# Design review: a minibinder against a Pelagibacterium response regulator

The starting design is a 67-residue minibinder with three helices, rich in lysine and arginine. Its target is a response regulator from Pelagibacterium, on which it has no reliably predicted position. All structures and binding effects described here come from computed models of the complex, and none is measured.

Target sequence, possibly one domain of the protein: MPRQYEDPTRECILVAEDEYLIALGLRQAVLDHGARPIGPFAQVDEALAVLDGRQRVDGAILDINIAGRPVFPVARRLEELGVTFVFATGYDHWTIPRGHAGVERFEKPIDPHAVVSGLLAQLRACAPRGAERERPA

Starting design: SERERKRLKLTRKRLKRHIKKFKKNPEKYGGKKFVRKLERFLKELEKGNIEAIKPLNKALREWAKRQ

Here is the predicted structure of the unmutated complex.
Amino acid sequence: MPRQYEDPTRECILVAEDEYLIALGLRQAVLDHGARPIGPFAQVDEALAVLDGRQRVDGAILDINIAGRPVFPVARRLEELGVTFVFATGYDHWTIPRGHAGVERFEKPIDPHAVVSGLLAQLRACAPRGAERERPA
Amino acid sequence: SERERKRLKLTRKRLKRHIKKFKKNPEKYGGKKFVRKLERFLKELEKGNIEAIKPLNKALREWAKRQ
């Protein structure tokens, strides 16, 4: 086990994805970028329960179709909480509602590191001059 | 469709990598029986059976809950 402490400056990244092997890749990419993964969750209700609880969530990676259900209730909740998120959309033709048209979208087949890097770049744009990058890991 | 072909190709690749890890330490990962189950899923994917992905994901998640 790594001896890393739970560092309050590490981004906590929620992952909602029902394809298990993709979810593992995203989880590992979150870890590899020095952030903390929450999940992955294969059900919309699991993700919502976390967002309604006390777990800190700084960002999220959402598949649009989770177990045959649209993820948009999770996306709406994240917007209400002011949490930045991206879509890592799958192989289905689900149409993104107009209210989420500005959300960055990564189409599968995805590189999990590109998805995580893209999300973290957005999160860190709220801290100009690289303040988070200058903090010790 | 083209998206379905890409999904199959990537799922096969990911599953092959996962099977390789399980074969190195099968007792840790549910034993030889589970590895054989994963190999059966891989054969279905290699035949182009996209319908095998859903039960594959179910099997993997059930295994993960026992860890």
């Amino acid at each position: 086990m790594p001896r890393q402490y739970e560092d309050p400056t590490r981004e906590c990244i929620l992952v909602a994805e029902d394809e298990y092997l993709i979810a593992l890749g995203l989880r590992q990419a979150v870890l590899d970028h020095g952030a903390r993964p929450i999940g992955p969750f294969a059900q919309v209700d699991e993700a919502l329960a976390v967002l309604d609880g006390r777990q800190r969530v700084d960002g999220a990676i959402l598949d649009i179709n989770i177990a045959g259900r649209p993820v948009f209730p999770v996306a709406r909740r994240l917007e209400e909480l002011g949490v930045t998120f991206v879509f890592a959309t799958g192989y289905d033709h689900w149409t993104i509602p107009r209210g989420h048209a500005g959300v960055e979208r990564f189409e599968k087949p995805i590189d999990p590191h590109a998805v995580v890097s893209g999300l973290l770049a957005q999160l860190r744009a709220c801290a100009p001059r690289g303040a988070e990058r200058e903090r010790p890991a | 469709s083209e998206r379905e072909r890409k999904r199959l190709k990537l799922t096969r690749k990911r599953l092959k990598r996962h099977i390789k890890k399980f074969k190195k330490n099968p007792e840790k990962y549910g034993g030889k029986k589970f590895v054989r189950k994963l190999e059966r899923f891989l054969k279905e994917l290699e035949k182009g059976n996209i319908e095998a992905i859903k039960p594959l994901n179910k099997a993997l998640r059930e295994w993960a809950k026992r860890q």

Each mutant is built on the current lead, initially the starting design, and compared with it. Every change is in the binder.

## Helices 1 and 3

Variant Arg14Trp, modelled against the target, shows a loss in affinity. A bulky aromatic ring replaces a flexible, charged side chain in helix 1. The binder still has no settled position, so no contact explains the loss.

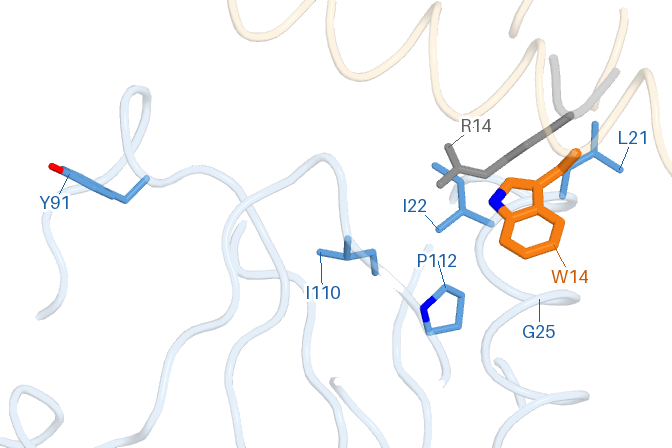
Arg14Trp near target Leu21, Ile22 and Tyr91, with the old side chain gray, the new one orange and target residues blue. The close-ups each come from a single predicted structure, whose polar contacts are dashed; the description keeps to bonds found in a majority of the models.

The likely effect of Leu10Met is that binding gets neither stronger nor weaker. The model now places the binder, with this helix 1 methionine against target Pro109, but the exchange of one hydrophobic chain for another brings no clear advantage and is not kept.

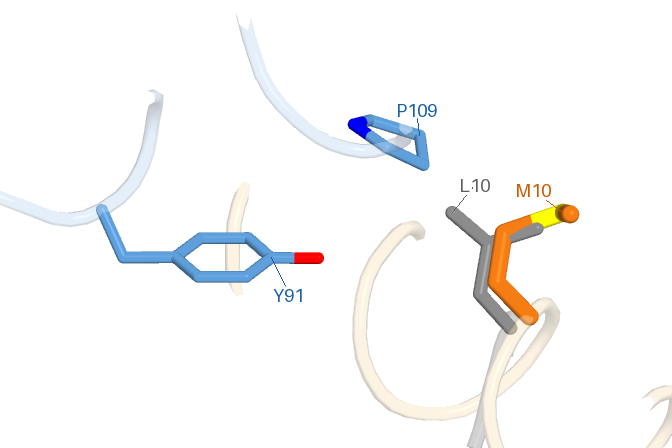
Leu10Met with target Tyr91 and Pro109.

Introduced into this binder, Arg3Lys + Lys6Ala + Leu60Met is a predicted setback for binding. Helix 1 loses one positive charge, and helix 3 takes a more flexible hydrophobic residue. Without a dependable pose, the cause stays open.

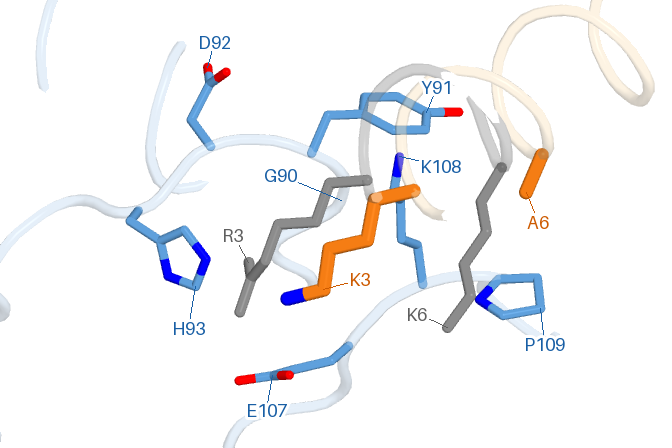
Arg3Lys + Lys6Ala with target Tyr91, Asp92, His93 and Glu107.

Ile53Ser + Leu60Tyr + Arg61Glu gives a worse binder in the prediction. Helix 3 loses two aliphatic side chains and has one charge reversed, but its placement remains too uncertain to tell which matters.

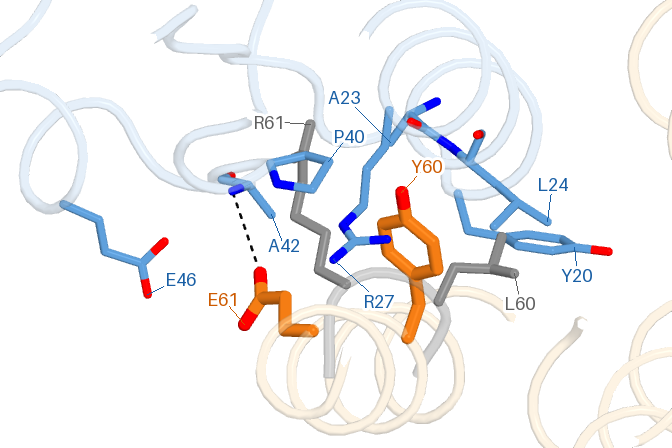
Leu60Tyr + Arg61Glu near target Tyr20, Arg27 and Glu46, with the old binder laid onto the new pose.

With Arg7Lys + Asn57Ser + Leu60Lys in place, the binder is expected to underperform the current lead. Two changes are fairly conservative, while the third puts a charge at a hydrophobic position in helix 3. There are again no trustworthy contacts to interpret.

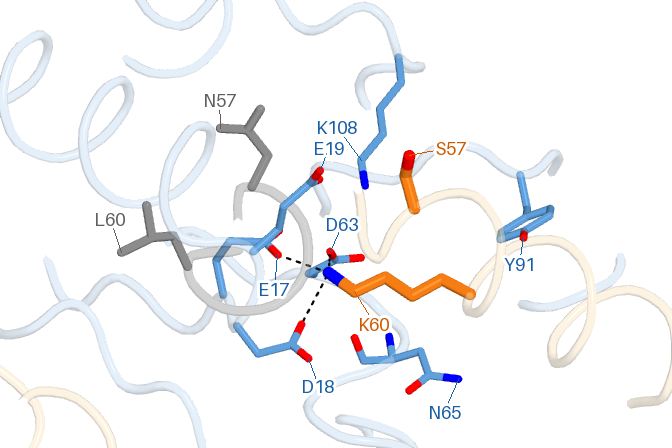
Asn57Ser + Leu60Lys near target Glu17, Asp18 and Glu19, with the old binder superposed on the new pose.

Variant Arg7Gln shows a computed loss in affinity. Removing a positive charge from helix 1 may lessen attraction to the target's acidic residues, though neither version docks clearly enough to show it.

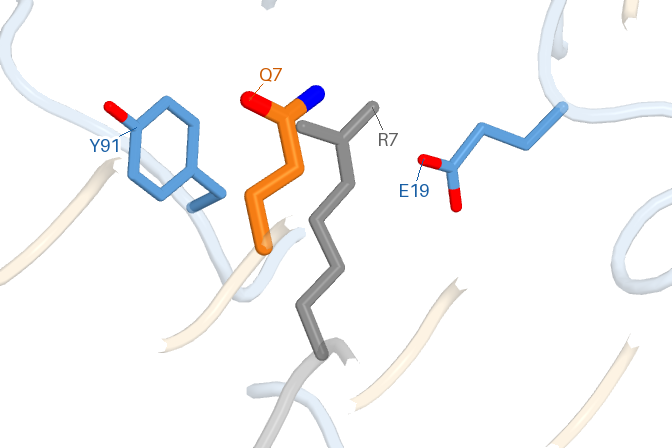
Arg7Gln with target Glu19 and Tyr91.

The likely effect of Arg14Val is that binding gets weaker. Valine is short and branches next to the backbone, which generally suits a helix poorly. That reason is an inference, since the binder's position remains unresolved.

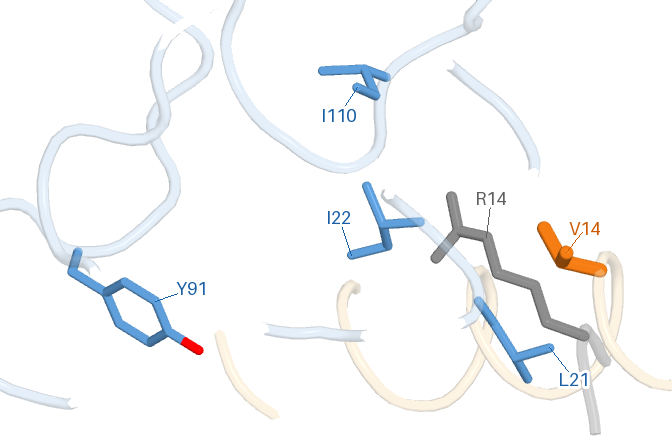
Arg14Val with target Leu21, Ile22, Tyr91 and Ile110.

Introduced together, Lys6Met + Leu10Asn + Leu60Ile is a setback for predicted binding. In helix 1, position 6 turns hydrophobic and position 10 polar, while helix 3 takes an isomer of leucine. No reliable complex emerges to explain the result.

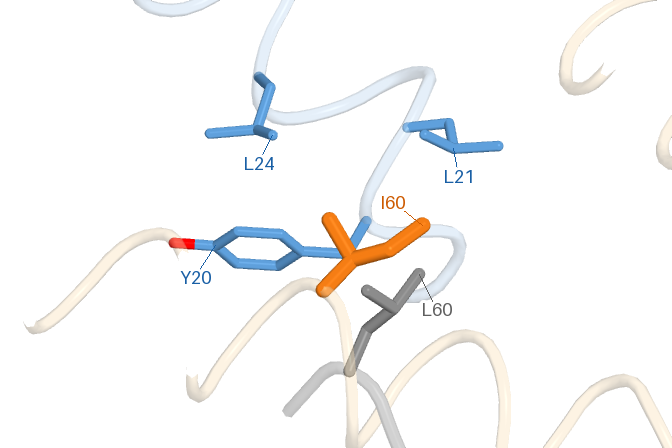
Leu60Ile with target Tyr20, Leu21 and Leu24.

Arg14Met gives essentially no change in modelled binding. The binder does find a position, with methionine lying against target Leu21 and Ile22. This suggests a hydrophobic surface within reach of position 14, but the starting design remains the current lead.

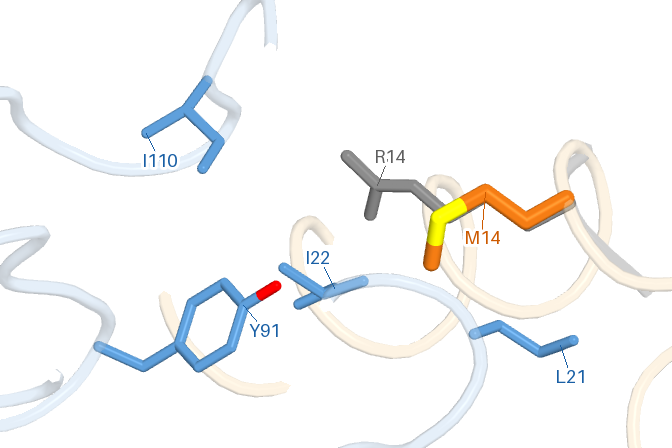
Arg14Met with target Leu21, Ile22, Tyr91 and Ile110.

With Lys6Ser + Arg7Ser + Leu60Ile in place, the binder is predicted to underperform the current lead. Helix 1 trades two positive residues for serines, which favor helices less. The docking is uncertain, and their effect cannot be separated from that of isoleucine in helix 3.

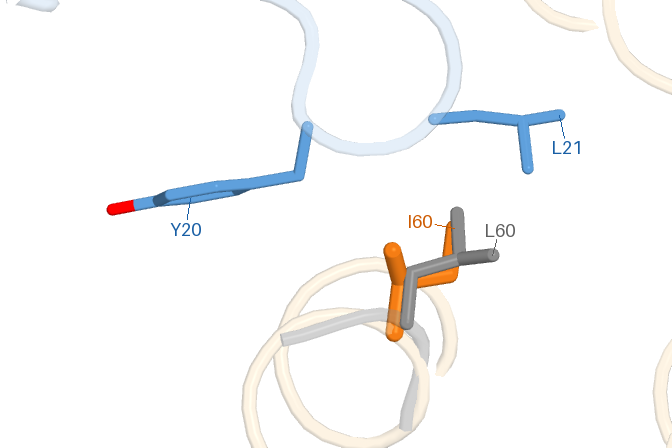
Leu60Ile near target Tyr20 and Leu21, with the old binder laid onto the new pose.

Variant Arg14Leu, modelled against the target, shows a gain in affinity and becomes the current lead. The previously unplaced binder now rests Leu14 on target Leu21 and Ile22. Hydrophobicity alone cannot explain this, given the results for tryptophan, valine and methionine. Leucine plausibly fits because it is less bulky than the first, longer than the second and less flexible than the third.

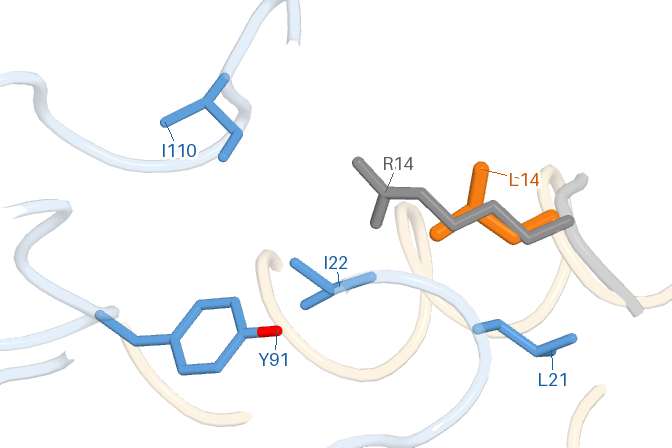
Arg14Leu with target Leu21, Ile22, Tyr91 and Ile110.

## Around target Tyr20 and Leu21

The likely effect of His18Phe + Lys21Val + Arg61Phe is that binding gets stronger, and all three changes are carried forward. In helix 1, His18 touches target Leu21, whereas Phe18 also reaches Leu24. Binder position 21 makes no lasting target contact as either residue.

In helix 3, Arg61 hydrogen-bonds to the backbone of target Asp18 and touches Ala42. Phe61 gives up that bond but covers target Asp18, Tyr20, Pro40 and Ala42. Broader packing by the two rings may explain the gain, although no single change is isolated.

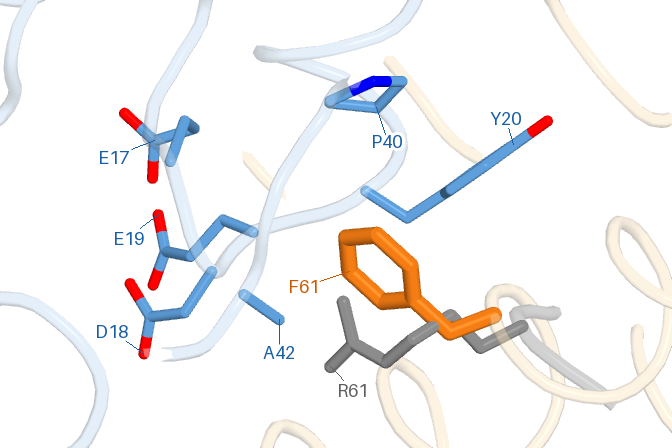
Arg61Phe with target Asp18, Tyr20, Pro40 and Ala42.

Introduced into this binder, Leu15Asn + Ile19Leu + Phe34His is a predicted improvement for binding and gives the next lead. In helix 1, Asn15 keeps the leucine's contact with target Leu21, which position 19 now just grazes. In helix 2, Phe34 has no consistent target partner, while His34 both packs against and hydrogen-bonds to target Tyr20, as a polar ring can.

The pose also shifts. Binder Phe18 leaves target Leu24 and gains Ile22, Gly25 and Pro112. Binder Leu14 loses target Leu21, and binder Arg7 loses its salt bridge to target Glu19. The benefit could come from the new hydrogen bond, the new seating or both.

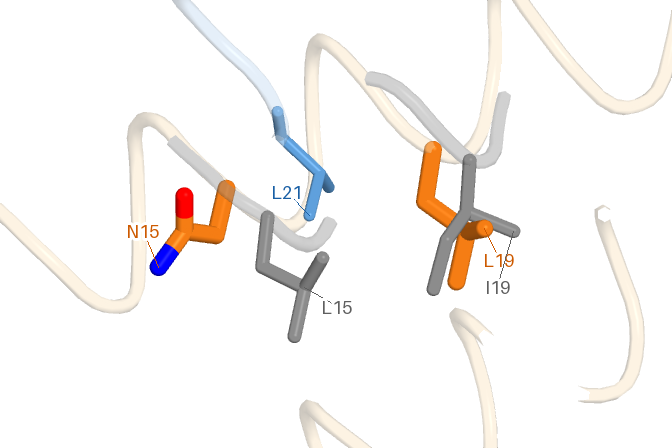
Leu15Asn + Ile19Leu near target Leu21, with the old binder superposed on the new pose.

## Charged positions around the rim

Lys16Glu gives a worse binder in the prediction. Neither side chain at this helix 1 position holds a contact with the target, so contacts do not explain the loss. Longer-range repulsion from the target's acidic residues is one possibility.

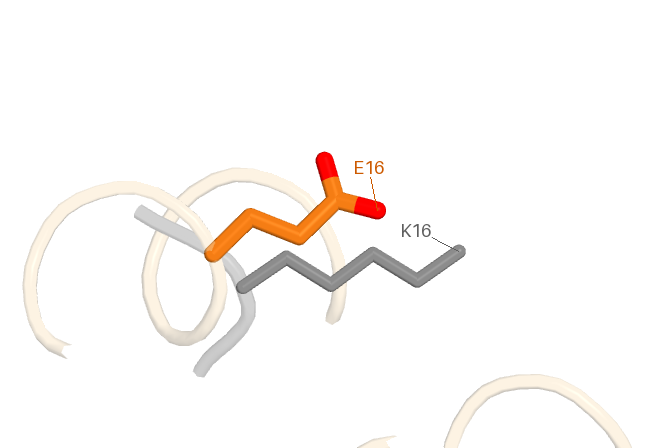
Lys16Glu, with no target residue close enough to be drawn.

With Arg3Met + Lys28Arg + Lys65Gly in place, the binder is expected to underperform the current lead. Met3 adds a contact with target His93, and binder Thr11 gains a hydrogen bond to target Tyr91. In the binder's loop, Arg28 preserves the lysine's packing against target Gln28 and its salt bridge to Asp32. Gly65, however, loses the salt bridge to target Glu46 and may loosen the end of helix 3, costs that plausibly outweigh the additions.

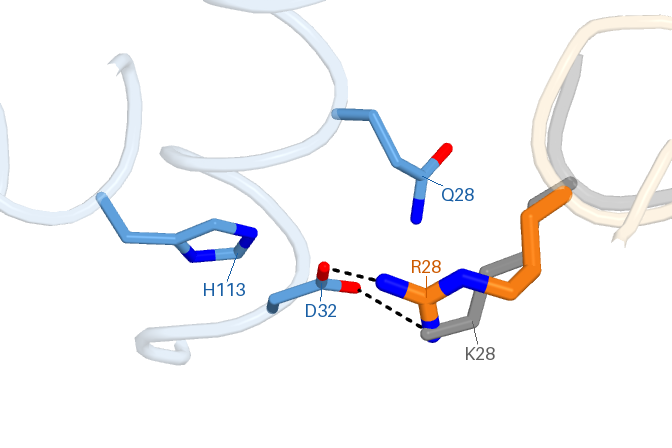
Lys28Arg with target Gln28, Asp32 and His113.

## The hydrophobic faces of helices 3 and 1

Variant Ala64Leu shows a computed gain in affinity and is kept. Alanine, near the end of helix 3, reaches only target Tyr20. Leucine holds that contact and extends to target Arg27 and Pro40, probably filling space beside the proline ring and the nonpolar part of the arginine.

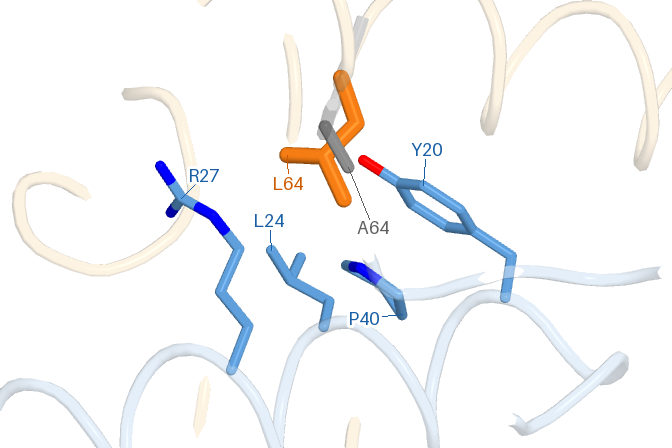
Ala64Leu with target Tyr20, Leu24, Arg27 and Pro40.

The likely effect of Arg3Asn + His34Arg + Phe61Leu is that binding gets much weaker. The binder no longer has a dependable position. Arg3 has no steady contact to lose, but His34 hydrogen-bonds to target Tyr20, and Phe61 spans target Asp18, Glu19, Tyr20, Ala23, Pro40 and Ala42. Removing both rings around Tyr20 is the probable cause, though their shares are unknown.

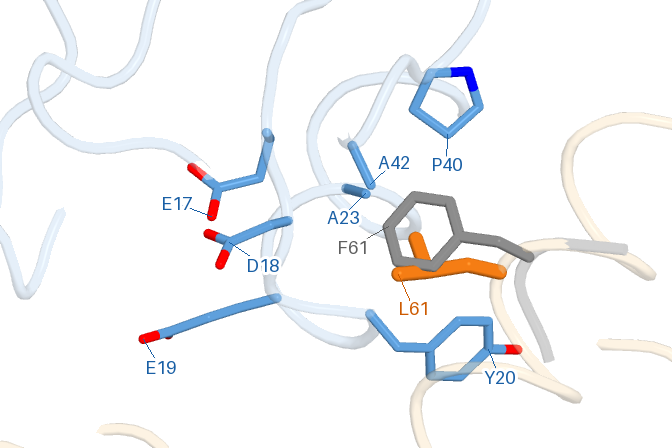
Phe61Leu with target Asp18, Glu19, Tyr20, Ala23, Pro40 and Ala42.

Introduced alone, Phe18Lys is a large setback for predicted binding. Phenylalanine lies across target Leu21, Ile22, Gly25 and Pro112, and with lysine the model cannot place the binder reliably. This nonpolar patch presumably suits a broad ring and offers little to compensate a buried charge.

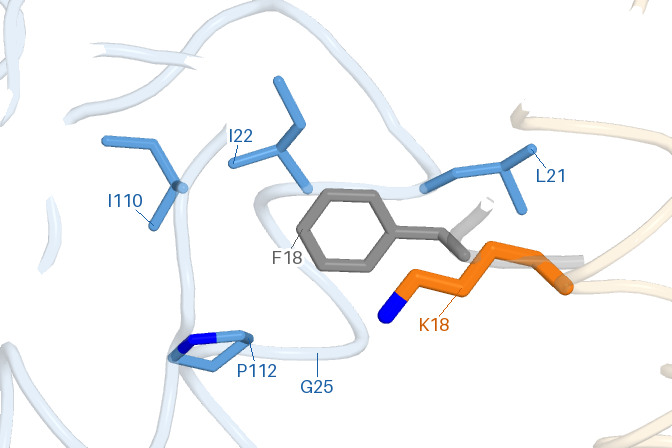
Phe18Lys with target Leu21, Ile22, Gly25 and Pro112.

Leu10Ile + Lys28Arg + Leu64Val gives a worse binder as modelled. Ile10 keeps target Tyr91 and adds Lys108, while Arg28 and Val64 retain their predecessors' partners. Elsewhere, binder Asn57 loses its hydrogen bond to the backbone of target Tyr20. The two beta-branched residues may subtly alter how the helices sit, but no one change can be blamed.

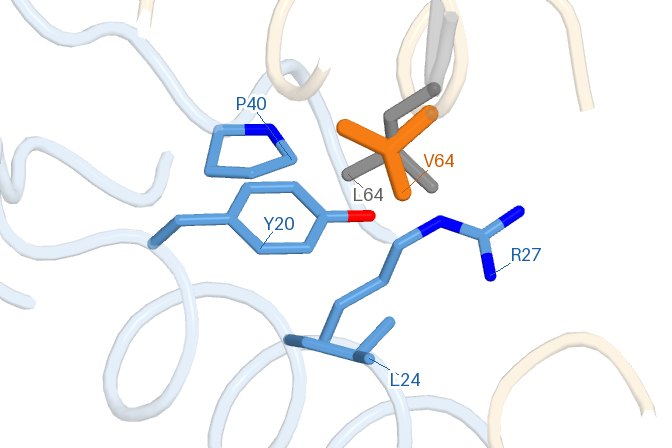
Leu64Val with target Tyr20, Leu24, Arg27 and Pro40.

## The whole interface

The best design is Arg14Leu + Leu15Asn + His18Phe + Ile19Leu + Lys21Val + Phe34His + Arg61Phe + Ala64Leu. It is predicted to bind far better than the starting design, through a confidently modelled interface.

Final design: SERERKRLKLTRKLNKRFLKVFKKNPEKYGGKKHVRKLERFLKELEKGNIEAIKPLNKALFEWLKRQ

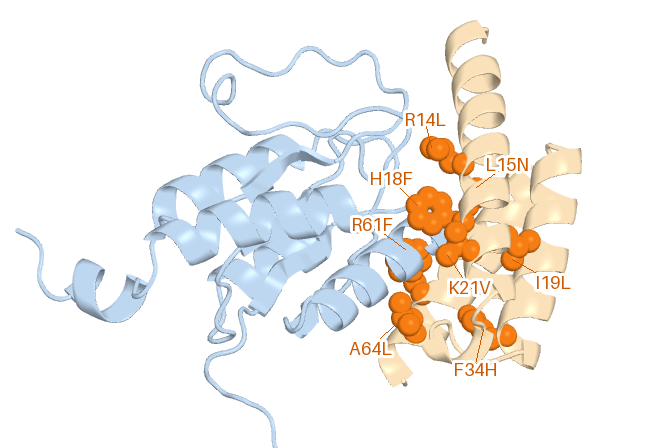
The final complex, with the target pale blue, the binder pale orange and side chains that differ from the start as orange spheres.

The predictions favor hydrophobic coverage of the target helix bearing Tyr20 and Leu21. On binder helix 1, that means phenylalanine at 18, alongside Phe22, and leucine at 14, which ends up against target Pro109. Around target Tyr20, they favor leucine over alanine at 64, together with Phe61 and a hydrogen-bonding His34, both supported only by combined changes.

Polar contacts complete the modelled site: binder Arg7, Lys28 and Lys65 pair with target Asp92, Asp32 and Glu46, respectively, and binder Asn57 hydrogen-bonds to the target backbone at Asp18 and Tyr20. The predictions argue against lysine at binder position 18, tryptophan or valine at 14, glutamate at 16, and replacing His34 and Phe61 together. They also favor keeping Arg7 and Leu60, the latter resting on target Tyr20: every mutant replacing either fares worse, although Leu60 is never changed alone.